The target was 2-polyprenyl-6-hydroxyphenyl methylase/3-demethylubiquinone-9 3-methyltransferase from Lewinellaceae.

Target sequence: MGKSSLSWRWRVAQSLEHRWWRRYLHGQSPRAYLTAKNEYWRKLLAQLDWPVEDGLRVLDAGCGPAGIFMHLHDRQRVTAVDPLLSRYESLDIFARNRYPDVDFRELPLEQLVPAAPFDAIYCINAINHVSDWAGSLDALTAAARPGTRLLLTSDVHRHDWLQPVFRMLPGDLLHPQQHAATDYRTALTSRGWTIGREEVLRTERIFVYRAWVCTFEPSIPAG

Starting nanobody, numbered sequentially: QVQLVESGGGLVQAGGSLRLSCAASGSIFISILMGWYRQAPGKQRELVATIDIDDNTDYADSVKGRFTISRDNAKNTVYLQMNSLKPEDTAVYYCRHDDPYWWGIFAYWGQGTQVTVSS

A model of the two together, with the target as the first chain:
């Protein structure tokens, strides 16, 4: 597969994402923003009936400057991965030393090789921004053990019939990973994930923000 | 989608009071900043009052001491208590909710509610 065909799109998307964060936070109270993000995390987990069990090893994949690590860090053993952590330090809302118990890793998701599997994995609004979509899903799967729970969220096209057209027109620099809901379901199930819930979190003009709540149940060969 | 429903407008005599409310409904939604704006005929829309998620408030000079903004987070609702109303307060009042979604601040506007202050 041609990773290079998406590499420049990914680098542009990463630049736009960082520029977006600087513009987005201009004039905003950092305290109010972090309060809002904590409330968002609480509501998201409650809406999905997602339990937070003390002491679990968990992965916040593609965490961003205000990822779910900020909500989980005092109850769970969190590893938080994002390629832009050093750039986020220039924002008023993020400093790694505010979360001394979180294991921060500055690398692209597809390059993660954990020493041990995680009990739960969060990949929230991150997979659609990576340079290697399939490789990132492989990395998440390699970080799992049988029974690992995965919460994956992404914006997908509202009308699946448009997906083949957008893939043929790679000029959309704002959406470097353009996959339909059916692509996500197939990619997850083919890797051994059982999808227990699929839920629409928000509907926008041409995108639907979806959540997949999965459990890693790899097939046992017939013997 | 998120939808905002305004209520509480109407006709009132000068010196009277009205309470506007604006409820946000839809999928998952957090309001980091809520506010009321107004637009009189032939004029630009102007800010009236804001309240953020930490309950910090701000008011236009023309309404300070007369208007009070408040919120109910459990109901995703913002209120504007308008006392000592003047004819110059006559306008369409719009609520705005800013939702700090991971892609940016998504500003949602209500359809507006008419406030008319007579004589």
């Amino acid at each position: 597969m041609g990773k290079s065909s998406l590499s420049w799109r990914w680098r542009v998307a990463q630049s736009l994402e960082h520029r977006w964060w600087r513009r987005y936070l201009h004039g905003q109270s950092p305290r109010a923003y972090l309060t809002a993000k904590n409330e968002y995390w609480r509501k998201l987990l409650a809406q999905l009936d997602w339990p937070v069990e003390d002491g679990l090893r968990v992965l916040d994949a593609g965490c961003g400057p205000a990822g779910i690590f900020m909500h989980l860090h005092d109850r769970q053993r969190v590893t938080a991965v994002d390629p832009l952590l050093s750039r986020y330090e220039s924002l008023d809302i993020f400093a790694r030393n505010r979360y001394p118990d979180v294991d921060f890793r500055e690398l692209p998701l597809e390059q993660l090789v954990p020493a041990a599997p995680f009990d739960a994995i969060y990949c929230i609004n991150a997979i659609n921004h990576v340079s290697d979509w399939a490789g990132s899903l492989d990395a998440l799967t390699a970080a799992a053990r049988p029974g690992t729970r995965l919460l994956l969220t992404s914006d997908v096209h509202r009308h699946d019939w448009l997906q083949p057209v957008f893939r043929m027109l790679p000029g959309d620099l704002l959406h470097p990973q353009q996959h339909a809901a059916t692509d996500y379901r197939t990619a997850l199930t083919s890797r051994g994930w059982t999808i227990g819930r699929e839920e629409v979190l928000r509907t926008e003009r041409i995108f639907v923000y979806r959540a997949w709540v999965c459990t890693f149940e790899p097939s046992i060969p017939a013997g | 989608q998120v939808q905002l429903v305004e209520s509480g407008g109407g006709l009132v005599q000068a010196g009277g009071s009205l309470r506007l409310s604006c409820a946000a409904s839809g999928s998952i939604f957090i309001s980091i900043l809520m506010g009321w704006y107004r637009q009189a005929p032939g004029k630009q829309r102007e800010l009236v009052a804001t309240i953020d998620i930490d309950d910090n408030t701000d008011y236009a000079d023309s309404v300070k001491g007369r208007f009070t903004i408040s919120r109910d987070n459990a109901k995703n609702t913002v209120y504007l208590q308008m006392n000592s109303l003047k004819p110059e307060d006559t306008a369409v009042y719009y609520c705005r909710h800013d939702d700090p979604y991971w892609w940016g601040i998504f500003a949602y506007w209500g359809q507006g509610t008419q406030v008319t202050v007579s004589s």

All structures and outcomes here were predicted, with no affinity measurements to back them.

The first candidate combined L33R+W102F+F106Y. In the binder's CDR3, Trp102 had packed against and hydrogen-bonded to target Asn125, while Phe106 grazed target Arg202 and Glu204. Leu33 in CDR1 had no steady partner. The candidate ranked higher and became the current lead. Phe102 lost the hydrogen bond but lay against target Asn125 and Tyr209; Tyr106 only brushed Glu204, and Arg33 stayed unengaged. The smaller ring at 102 may have fitted better, though no change was isolated.

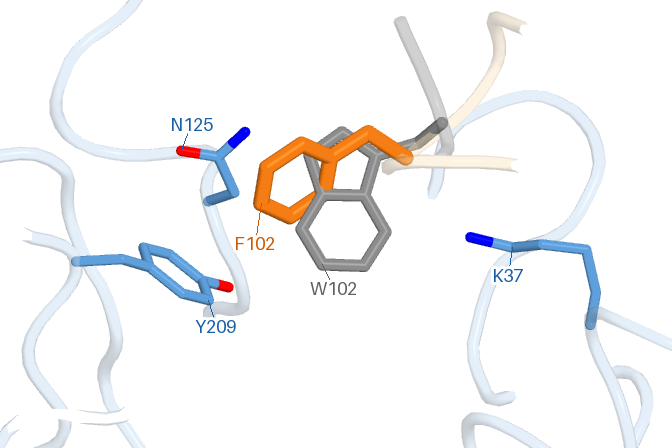
W102F near target Lys37, Asn125 and Tyr209, with the old binder laid onto the new pose (old side chain gray, new orange, target blue). Only one of the repeated predictions is pictured each time, with dashes for its possible hydrogen bonds; the text follows the consensus of the predictions, so the two can differ.

Next came T57D+G104D+Y106P. Neither Thr57 in CDR2 nor Gly104 in CDR3 had held a contact, and Tyr106 had just reached target Glu204. This version was predicted to bind more weakly and was dropped. The pose shifted, neither aspartate found a partner, and Pro106 skimmed target Arg202. Proline may have constrained the loop unfavorably.

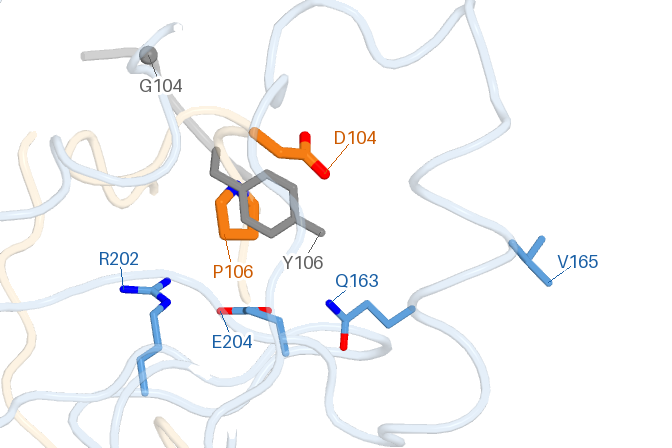
Y106P and G104D, with target Gln163, Val165, Arg202 and Glu204.

T57S+W103F+Y106H revisited the unengaged Thr57 and peripheral Tyr106, and replaced CDR3's Trp103, which then rested on target Met168. The set was predicted to be tolerated, ranking about level, so the current lead stayed. In a shifted pose, Phe103 met target His129, His106 grazed Glu204 and Ser57 remained free. Another aromatic ring could apparently serve at 103.

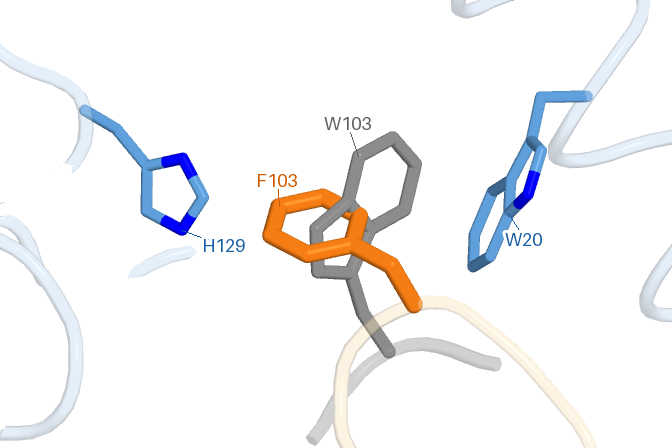
W103F with target Trp20 and His129, the old binder laid onto the new pose.

Y101F+F102G+W103S altered three neighboring CDR3 aromatics. Tyr101 had leaned on target Arg202 and Phe207, Phe102 on Asn125 and Tyr209, and Trp103 on Met168. The candidate ranked far lower and was discarded. It could not be placed reliably on the target. Removing two rings and a hydroxyl probably cost much of the loop's packing, and glycine may have loosened it.

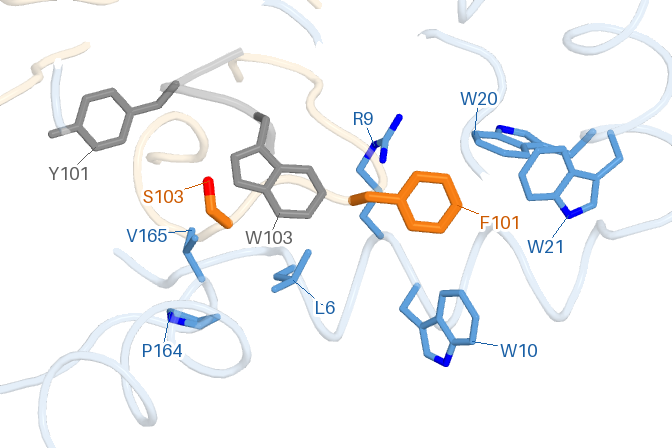
Y101F and W103S laid onto the earlier pose, with target residues including Trp10, Trp20 and Trp21.

The single change D99R reversed the charge of CDR3's Asp99, which had formed a salt bridge with target Arg202. It was predicted to be severely damaging and was not kept. No dependable pose emerged, plausibly because an attractive pair had become two repelling arginines.

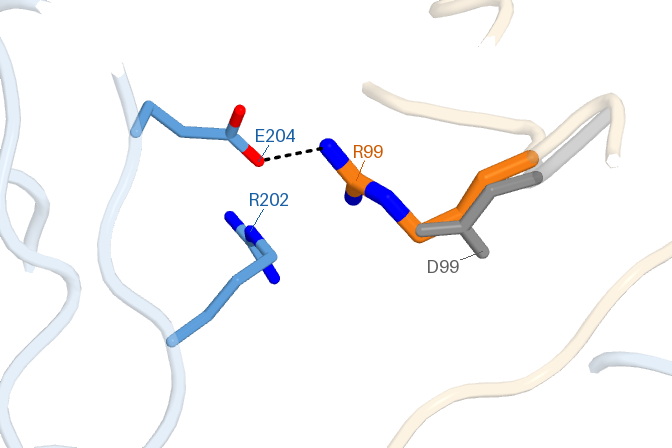
D99R beside target Arg202 and Glu204.

In R33L+N56S+W103G, the binder's Arg33 and CDR2 residue Asn56 had lacked steady contacts, whereas Trp103 had touched target Met168. The result was expected to be a much weaker binder, leaving the current lead in place. Its pose was again uncertain. Since the starting design had docked with Leu33, flexible glycine at 103 was a likelier culprit, although N56S could not be excluded.

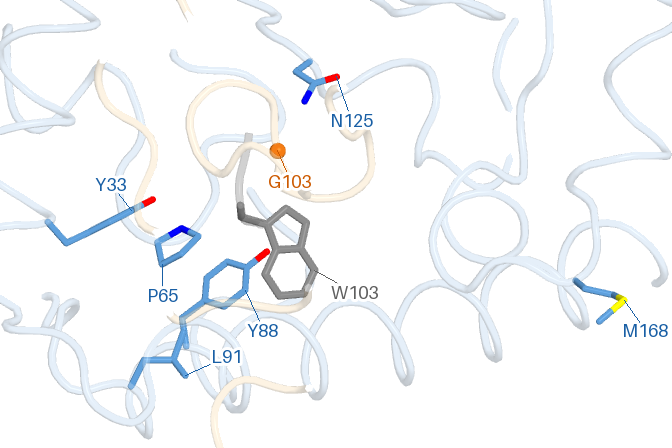
W103G with target residues including Tyr33, Asn125 and Met168.

I30V+P100L+G104D spanned two loops. Ile30 in CDR1 had sat against Ala36, Glu39, Tyr40 and Lys43 of a target helix. In CDR3, Pro100 had touched target Tyr33, and Gly104 had no partner. Predicted to bind more tightly, this candidate became the current lead. Val30 gave up only Lys43, Leu100 covered target Tyr33, Ala36 and Lys37, and Asp104 met target Trp20. The binder's Phe102 and Trp103 also gained contacts. Leucine's longer hydrophobic side chain and freer backbone may have helped reseat CDR3, but the credit belonged to the set.

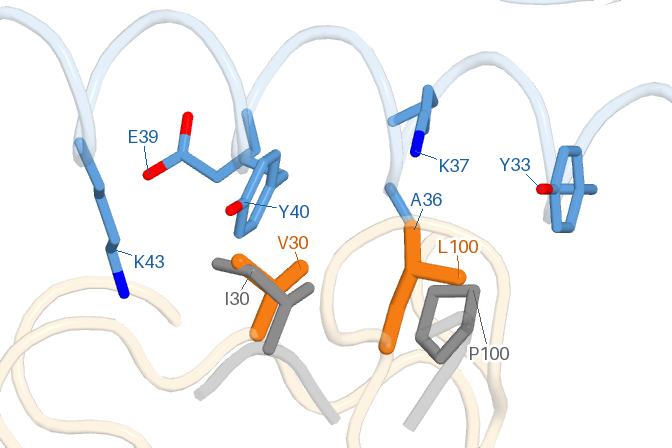
I30V and P100L with target Tyr33, Ala36, Lys37, Glu39, Tyr40 and Lys43.

W103D was tried alone. By then the binder's Trp103 lay among target Trp20, Trp21, Lys37, Cys63, Gly64, Ala66 and Asn125, hydrogen-bonding to the Asn125 backbone. The change was predicted to be advantageous and was carried forward. Asp103 retained Trp21 and formed a salt bridge with Lys37. In CDR1, Phe29 settled onto target Tyr40, Lys43 and Leu44 as Ile28 withdrew from that helix. The charge pair and repacking may have outweighed the lost ring. Serine and glycine, tried earlier in other backgrounds, had offered no such charge.

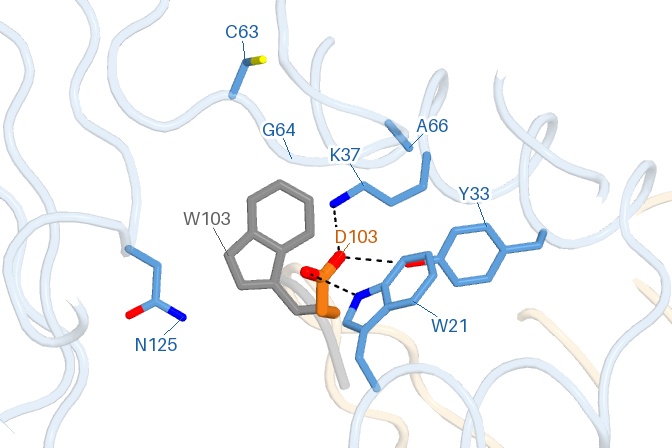
W103D with target residues including Trp21, Lys37, Cys63 and Asn125.

I105P replaced a CDR3 isoleucine that had rested against target Gln28. The candidate was predicted to bind far more weakly and was set aside. Pro105 held no contact, the pose moved, and the binder's Phe29 lost its helix packing. Proline's rigid backbone probably distorted CDR3, with effects across the interface.

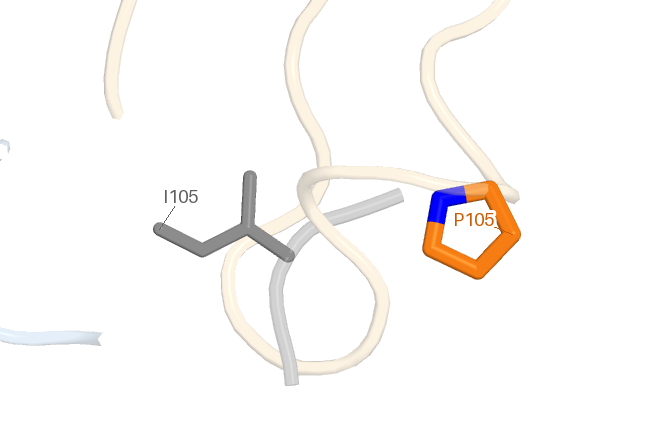
I105P, with the old binder laid onto the new pose and no target residue near enough to draw.

D54W+F102T+D103L followed. Asp54 in CDR2 had hydrogen-bonded to target Thr35 and the Ala32 backbone. Phe102 had nestled among target Tyr40, Trp41, Ile124 and Asn125, and Asp103 had engaged Trp21 and Lys37. This combination ranked far lower than the current lead, which stood. Trp54 kept a bond to Thr35, but Thr102 lost Tyr40, Trp41 and Ile124, and Leu103 could not form the salt bridge. New hydrogen bonds to target Asn125 and Tyr33 apparently did not compensate.

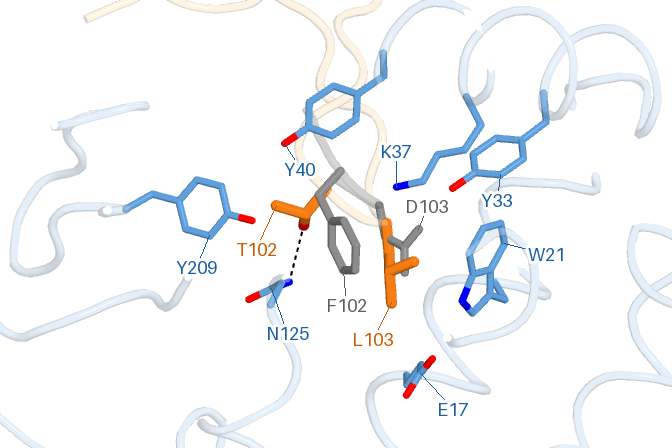
F102T and D103L with target residues including Trp21, Lys37, Tyr40 and Asn125.

F29M+V30Y+D103M changed the binder's contacts along the target helix: Phe29 with Tyr40, Lys43 and Leu44, Val30 with Ala36, Glu39 and Tyr40, and Asp103 with Lys37. The trio was predicted to be highly damaging and was rejected. The binder shifted, putting Met29 on target Lys37 and Tyr40, Tyr30 on Tyr33 and Ala36, and Met103 on Glu17. Tyrosine may have been too bulky where isoleucine and valine had fitted, though the other changes could have mattered as much.

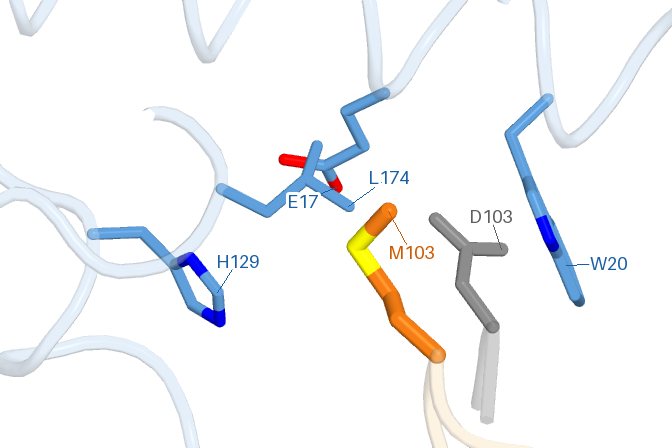
D103M with target Glu17, Trp20, His129 and Leu174, the old binder laid onto the new pose.

With D52A+D104M+A107V, two binder aspartates were replaced. Asp52 in CDR2 had grazed target Ala32, and Asp104 had hydrogen-bonded to target Tyr209; Ala107 in CDR3 had no partner. The candidate was expected to be a stronger binder and took over as the current lead. Met104 lay against target Trp20, while Ala52 and Val107 added no contacts. The binder's Arg33 gained a hydrogen bond to target Gln28, and Asp54 traded its hydrogen bonds for a salt bridge with target Arg31. Methionine's fit against an aromatic ring may have helped, as may removing an unpaired charge at 52.

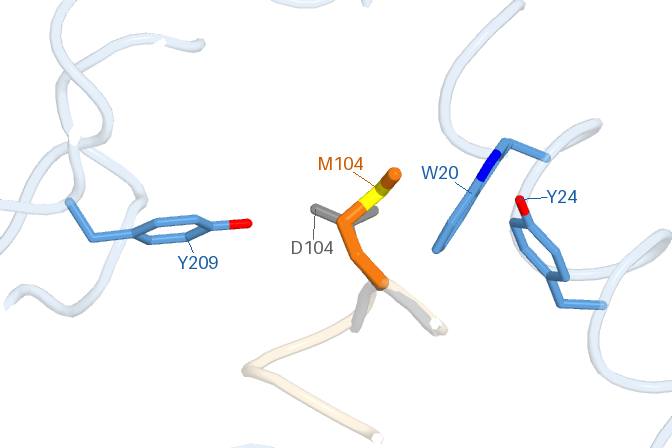
D104M with target Trp20, Tyr24 and Tyr209.

F29G+R33G+D54H involved the binder's Phe29, seated on the target helix, Arg33, bonded to target Gln28, and Asp54, paired with target Arg31. It was predicted to bind much more weakly and was not adopted. Gly29 kept only the backbone hydrogen bond to target Lys43, and Gly33 lost contact. His54 hydrogen-bonded to target Thr35 and the Arg31 backbone, which seemingly could not repay the missing ring and polar pairings.

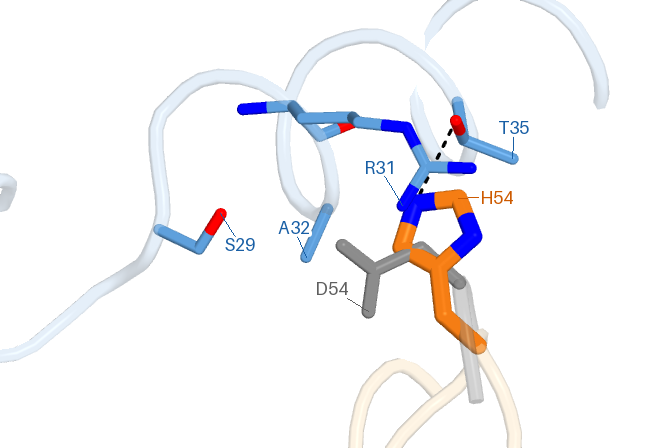
D54H with target Ser29, Arg31, Ala32 and Thr35.

In I53K+D54E+D99A, Ile53 of CDR2 had covered target Ala32, Thr35 and Ala36, while Asp54 and Asp99 had paired with target Arg31 and Arg202, respectively. The candidate ranked far lower and was dropped. Lys53 touched only Ala36, Glu54 hydrogen-bonded to target Ser29, and Ala99 had no partner; the binder's Phe29 also lost its packing. Losing both salt bridges along with hydrophobic contact was a likely cause, consistent with D99R.

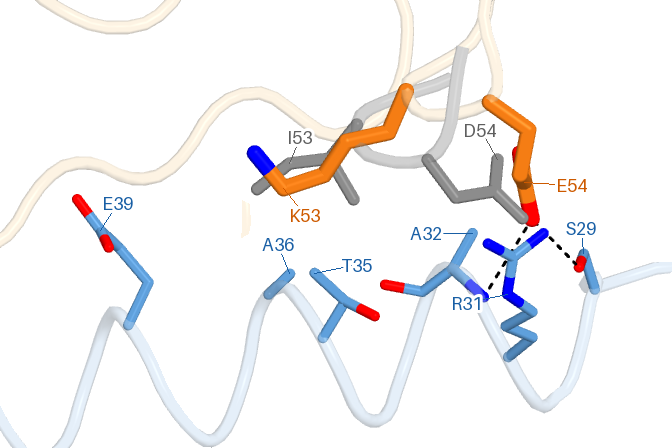
D54E and I53K with target Ser29, Arg31, Ala32, Thr35, Ala36 and Glu39.

The best design carried I30V+L33R+D52A+P100L+W102F+W103D+G104M+F106Y+A107V. It ranked far higher than the start, with a confidently predicted interface.

Final sequence: QVQLVESGGGLVQAGGSLRLSCAASGSIFVSIRMGWYRQAPGKQRELVATIAIDDNTDYADSVKGRFTISRDNAKNTVYLQMNSLKPEDTAVYYCRHDDLYFDMIYVYWGQGTQVTVSS

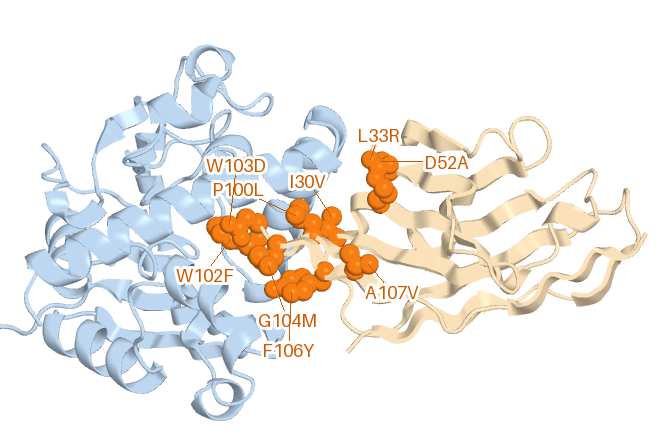
The final complex, with the target pale blue, the binder pale orange and side chains that differ from the start as orange spheres.

Overall, the predictions favored hydrophobic coverage of the target helix from Ala32 to Leu44. That meant phenylalanine at binder positions 29 and 102, a compact branched residue at 30, and aliphatic side chains at 32, 53 and 100. Nearby, the binder's Met104 and Ile105 covered target Trp20 and Gln28.

Among charges, the clearest preference was for binder Asp99 opposite target Arg202, which the binder's Tyr101, Tyr106 and Tyr108 also contacted. Aspartate suited position 54 near target Arg31, though it was never changed alone. It also outranked tryptophan at 103, but in the final model Asp103 had lost its bridge to target Lys37 and lay near the like-charged Glu17, leaving its role uncertain.

The predictions disfavored arginine at 99 and proline at 105. On the less direct evidence of combined changes, they also argued against small residues at 29 or 102, glycine or serine at 103, bulk at 30 and lysine at 53.